# A nanobody against an acidic helical face of a DUF1320 protein

A tryptophan, offering both a broad ring and a hydrogen-bond donor, sat at the heart of the site on the target, a DUF1320 domain-containing protein from Flavobacteriaceae. Around it lay a second tryptophan and many acidic side chains, mostly on helices.

Target sequence: MAINFQFITKDDLETRVFEQFIDESEQEDIEATEAIEKQAIALVKSKLRKRFDVGIIFSDAPYEGRDLIIWAITGIVTYRLVRRNAARKVPSDFVKEYDEVKEWLNAVRDGKENPELPLPEEVEQKLVNWGNSTNQDLYNY

Starting nanobody: QVQLQESGGGLVQAGGSLRLSCAASGSISSMGPMGWYRQAPGKQREFVAISGIILEFSAGSVKGRFTISRDNAKNTVYLQMNSLEPEDTAVYYCNVLRSSQFYWGQGTQVTVSA

Predicted structure:
């Protein structure tokens, strides 16, 4: 009956576009939806783990960029739910949303943007230890 | 090459409303996600809201007060800010992801007086 998400919430999925899929969920569809979120989490972890602490990202801990990760997961879950239920083709807006999320994740992975996501502990400790008055660009001459 | 221009900032009393706009110019056949960020003096830049094609999310601190929307025909993203508080005072920036590059606007100042 109730969907038990690991990271996102039902409210994150509730838009006019998703109400039908959520409200019509059967027991087997609930289990499939939970598996889709688990797969989406794994995909995002694979993109981010080299630069960020994915353990903290997917924890209950608050951090500034958490809603960006919710947006990314929701976009992937949305696409996969619609694809699972589509008779022939996924509507183009869902495909485009999924493509935008992937592009965003790849750009973040590649260092094109540094959203305020949790950093690995040893990187955080290094920044604290070096960040008092040290600036590599200004200091190393 | 993409250029972004924010507008709509200004001084407003607490409890008031503002609507920010961010227009993207250049050769854009399709835009990636567009977002709003803000930075108060002495603080780190923080996420405010993001819009893709069909999904919009606002940061928890502004959820229910700020609404992002997007006009793909005009390559423009909006931020409707209601119930403004002095803590919302900041420079507001928009960005867009296109061709694996993030483009940022110059920012617009929002000041909320008590």

Residues are numbered sequentially along each chain, not by an antibody scheme. All structures and binding changes came from a computational model's assessment of each variant, not from measurement.

In the starting design, the binder's P33, I50 and F57 surrounded that central tryptophan, target W71. The binder's CDR2 residues I53, I54 and L55 ran past target E97, while its CDR3 residues L97 and F102 covered target W104 and A107.

## Trial 1: G52A

With G52A in CDR2, the modelled interaction got stronger. The glycine had only grazed target W71, E97 and E100, and the alanine still made little contact with the first two. The binder shifted, however: its framework Y37 gained a hydrogen bond to target D67, its E46 moved away from the like charge of target E64, and its P33 lost packing on target E100 and W104. The methyl group may have acted by restricting the loop's shape. A52 was carried forward.

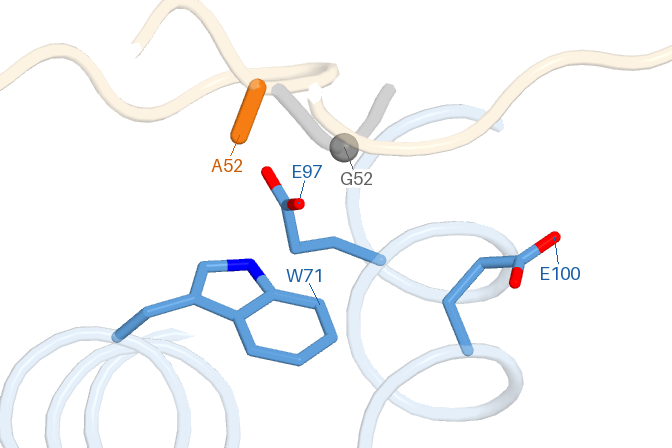
G52A is shown with the old residue in gray, the new side chain in orange and target W71, E97 and E100 in blue. Throughout, dashed lines are the polar contacts of just the one model drawn; the discussion ignores those that don't recur across predictions.

## Trial 2: I50P

I50P sent computed binding sharply down. In the best design so far, this CDR2 isoleucine only brushed target L68, so lost contact hardly explained why the variant could not be placed reliably. Proline lacks an amide hydrogen and may have distorted the strand leading into the loop.

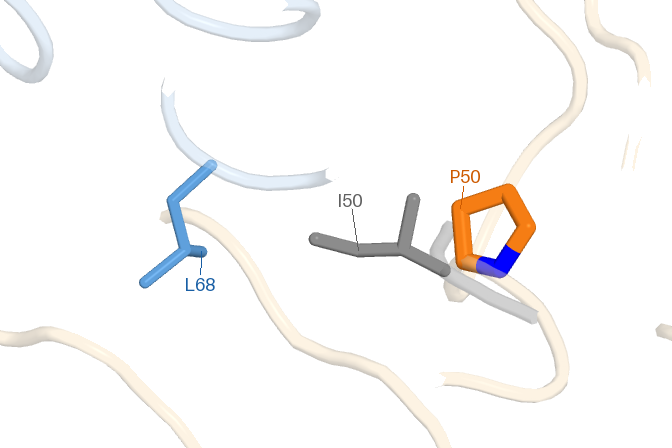
I50P is overlaid on the earlier pose beside target L68.

## Trial 3: A52Y

The calculation strongly disfavored A52Y. Alanine had rested lightly against target W71 and E97, whereas the tyrosine variant had no dependable binding geometry. A phenol ring was probably too bulky for this space, and alanine stayed.

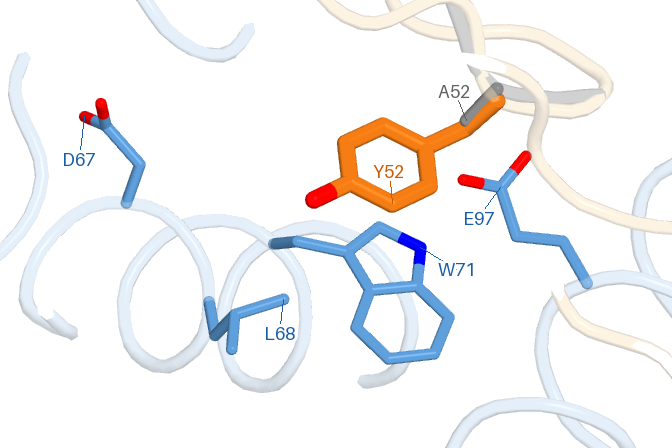
A52Y is shown with target D67, L68, W71 and E97.

## Trial 4: S100D

After S100D in CDR3, the modelled interaction became much weaker. The serine had skimmed target E103, W104, A107 and E113. The variant's placement was uncertain, but a new carboxylate near two glutamates would plausibly have been repelled.

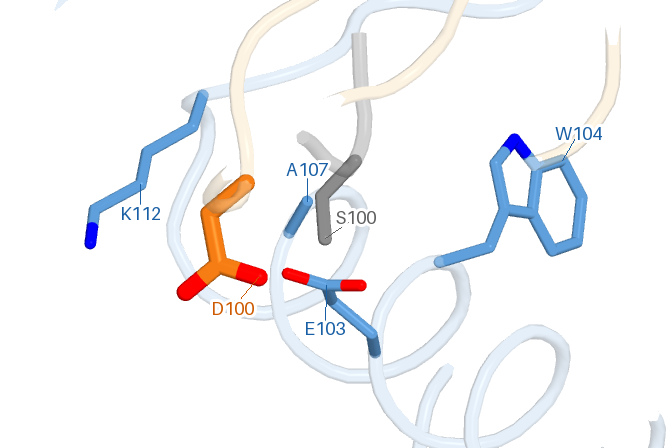
S100D appears beside target E103, W104, A107 and K112.

## Trial 5: S30G+Q101S

Computed binding went down with S30G+Q101S. In CDR1, S30 had lacked a steady partner, and the glycine just reached target E100. In CDR3, position 101 exchanged a faint contact with target E113 for one with E116. As the binder moved, its R98 gained a salt bridge to target E100, but its L97 lost packing on target W71 and W104, and its F102 on target L68. Those nonpolar losses may have outweighed the gains, though neither substitution could be singled out.

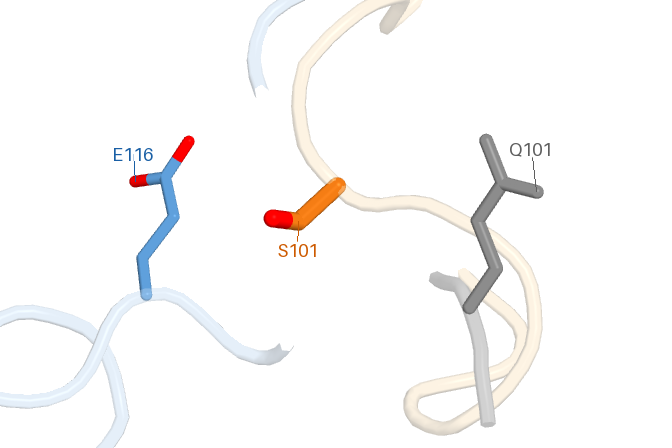
Q101S is shown near target E116, with the old binder overlaid on the new pose.

## Trial 6: L55P+F102W

L55P+F102W was heavily disfavored by the calculation. The binder's L55 had lain against target T74 and E97, with a backbone hydrogen bond to the latter, while its F102 met target L68 and W104. No reliable complex emerged. Proline cannot donate a backbone hydrogen bond and tryptophan needs more room, so either could have contributed.

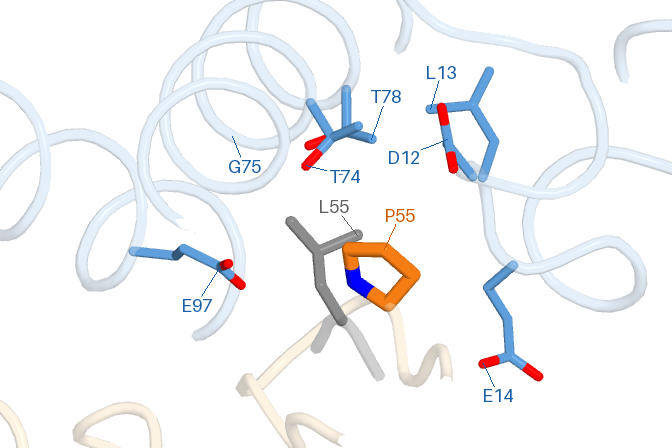
L55P is shown among target residues including T74, G75, T78 and E97.

## Trial 7: I53W

Computed binding went up with I53W. The CDR2 isoleucine had packed against target D93, K96 and E97. Tryptophan kept the packing on D93 and K96 and added a hydrogen bond to D93, and its backbone now bonded to target E100 as well as E97. An indole likely suited this spot because it can both cover a lysine's aliphatic stem and donate to a carboxylate.

The pose also shifted, returning the binder's P33 to target E100 and W104 while its Y37 left target D67. W53 joined A52 in the best design so far.

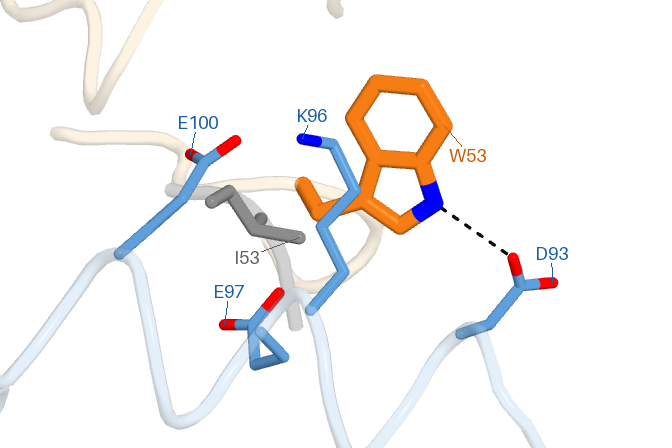
I53W is shown with target D93, K96, E97 and E100, the old binder overlaid on the new pose.

## Trial 8: E56W+Q101W

E56W+Q101W made the modelled interaction far weaker. The binder's E56 had had no consistent contact, and its replacement leaned on target E14 and T15. Position 101 remained marginal, moving from target K112 to E116. In the altered pose, the binder's P33 lost packing on target E100 and W104, and its Q44 lost a hydrogen bond to target E116. Other contacts formed, so this exchange did not clearly explain so large a drop.

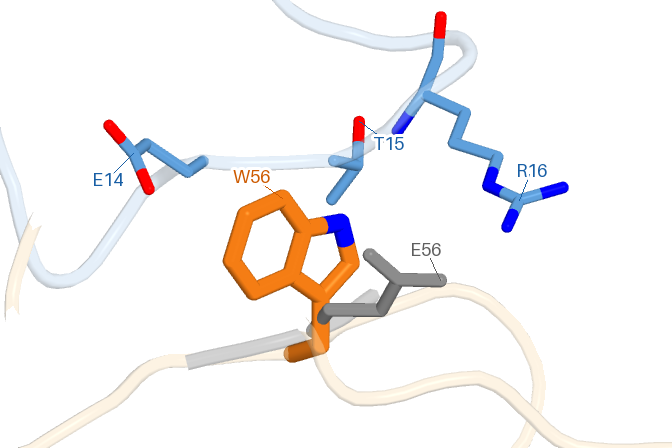
E56W is shown with target E14, T15 and R16, the old binder overlaid on the new pose.

## Trial 9: G32S+F102V

With G32S+F102V, computed binding fell steeply. G32 in CDR1 had only grazed target E100 and E103, but the binder's F102 had spanned target W104, A107, K112 and E113. The variant could not be positioned with confidence. Valine may have been too short to replace the ring, although an effect of serine on CDR1 could not be excluded.

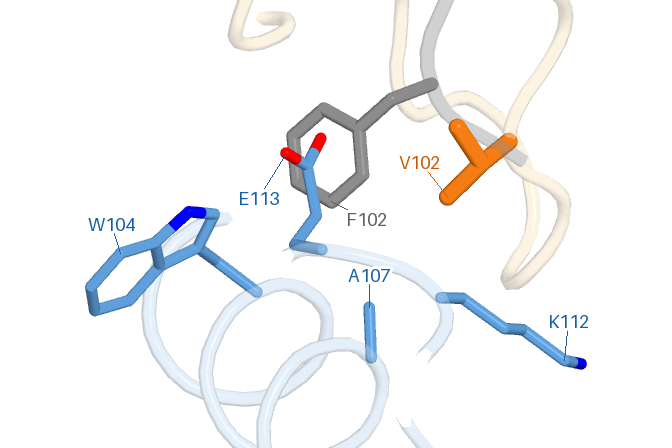
F102V appears with target W104, A107, K112 and E113.

## Trial 10: F57Y+L97N

The calculation disfavored F57Y+L97N by a wide margin. The binder's F57 had rested on target D67, I70 and W71, and its L97 on target E103, W104 and A107. The new contacts were too uncertain to interpret. Putting an amide against the largely nonpolar patch at target W104 was a plausible cost, but the tyrosine's share remained unknown.

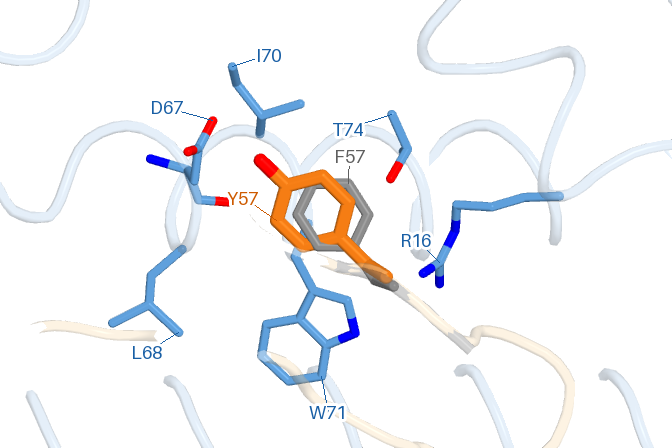
F57Y is overlaid on the earlier pose among target residues including D67, I70 and W71.

## Trial 11: I54V+A59G

The modelled interaction weakened greatly with I54V+A59G, both in CDR2. I54 had fitted against target D93, F94 and E97, with a backbone hydrogen bond to E97, and A59 had touched target D67. Each substitution removed just one carbon, yet no convincing pose remained. Thinner packing or a looser backbone might have been responsible.

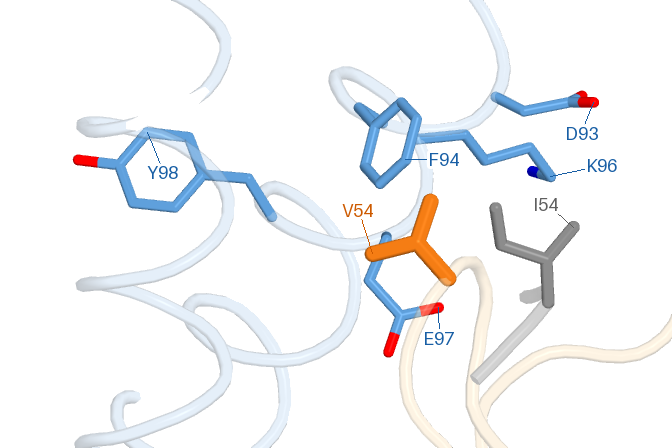
I54V is overlaid on the earlier pose beside target D93, F94, K96, E97 and Y98.

## Trial 12: A52S+F57Q

A52S+F57Q was favored by the calculation. Where the binder's alanine had made only glancing contact, serine packed against target W71 and hydrogen-bonded to both W71 and E97. At binder position 57, glutamine gave up the ring's packing on target I70, kept that on D67 and W71, and added a hydrogen bond to D67. Elsewhere, the binder's R45 gained a salt bridge to target E116 as its Q44 lost a hydrogen bond there.

Both new side chains appeared to suit the polar groups around the tryptophan, though their contributions could not be separated. They were carried forward with W53.

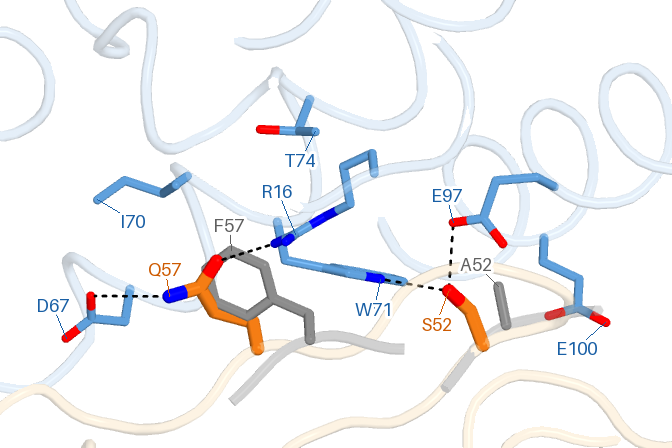
A52S+F57Q is shown among target residues including D67, I70, W71 and E97.

## Trial 13: F102W

F102W on its own drove computed binding far down. The CDR3 phenylalanine had covered target W104, A107, K112 and E113. Tryptophan instead lay against target L68, W71 and W104, with a backbone hydrogen bond to E113. Despite some gains elsewhere, the binder's R45 lost its salt bridge to target E113, and its P33 came away from target E100 and W104. The larger ring seemed to fit only by displacing the binder.

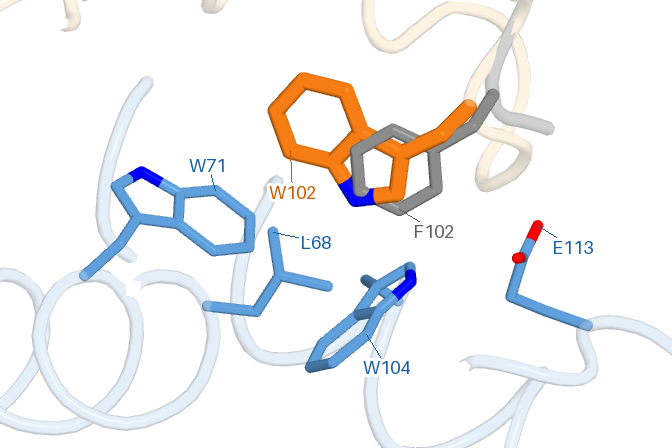
F102W is shown with target L68, W71, W104 and E113, the old binder overlaid on the new pose.

## Trial 14: L97D

L97D left the modelled interaction much weaker. The CDR3 leucine had nestled against target E103, W104 and A107, and the aspartate variant found no trustworthy placement. Lost nonpolar contact, possibly compounded by repulsion from target E103, would fit both this result and the earlier pair containing L97N.

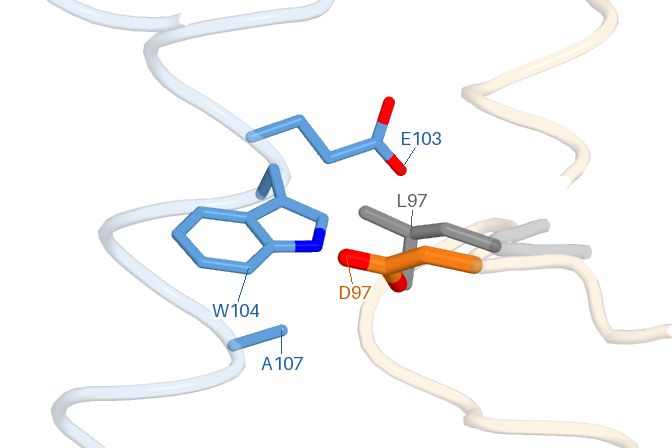
L97D is overlaid on the earlier pose beside target E103, W104 and A107.

## Trial 15: P33I+S52N

Computed binding dropped sharply with P33I+S52N. P33 in CDR1 had touched target W71, E100 and W104, while the binder's S52 linked target W71 and E97 through hydrogen bonds. The variant's binding mode was unresolved. Both replacements were larger and may have crowded target W71, but neither was tested alone.

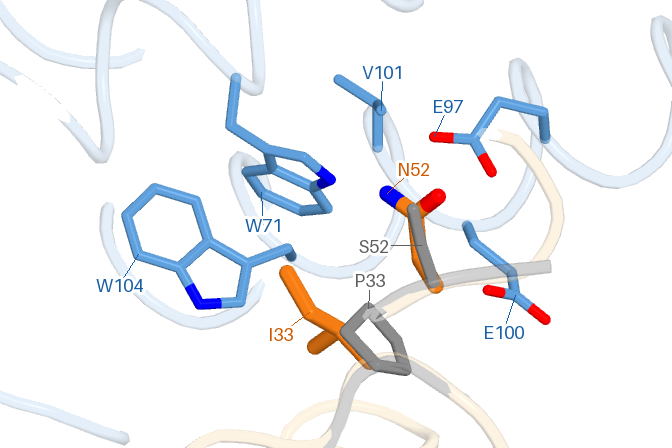
P33I+S52N is overlaid on the earlier pose with target W71, E97, E100, V101 and W104.

## The resulting design

The best design overall came from trial 12 and differed from the start by G52S+I53W+F57Q. Its modelled interaction was far stronger than the starting one, and its interface was predicted with confidence.

Final sequence: QVQLQESGGGLVQAGGSLRLSCAASGSISSMGPMGWYRQAPGKQREFVAISSWILEQSAGSVKGRFTISRDNAKNTVYLQMNSLEPEDTAVYYCNVLRSSQFYWGQGTQVTVSA

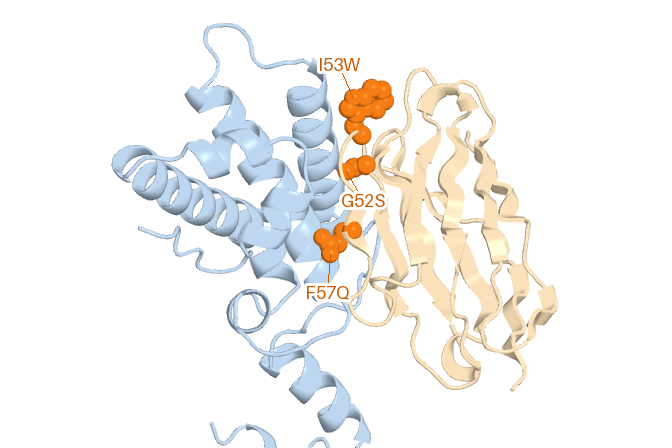
The final complex is shown with the target in pale blue, the binder in pale orange and the side chains from G52S+I53W+F57Q as orange spheres.

## What this target wants from a binder

The predictions favored a CDR2 that combined close packing with hydrogen bonds to the target's acids. That meant a small residue at binder position 52 beside target W71 and E97, and tryptophan at 53 against target D93 and K96. The best combination paired serine at 52 with glutamine at 57, which reached target D67. The binder's I54 and L55 completed the packing around target E97.

Around the target's two tryptophans, the favored designs kept nonpolar binder residues: proline at 33, leucine at 97 and phenylalanine at 102. In the final model, framework R45 formed salt bridges to target E113 and E116, and framework R70 to target E100.

Single substitutions in the binder argued against proline at 50, a bulky ring at 52, aspartate at 97 or 100, and tryptophan at 102. Trimming positions 54 and 59, or adding tryptophans at 56 and 101, was disfavored too, although that evidence came only from pairs.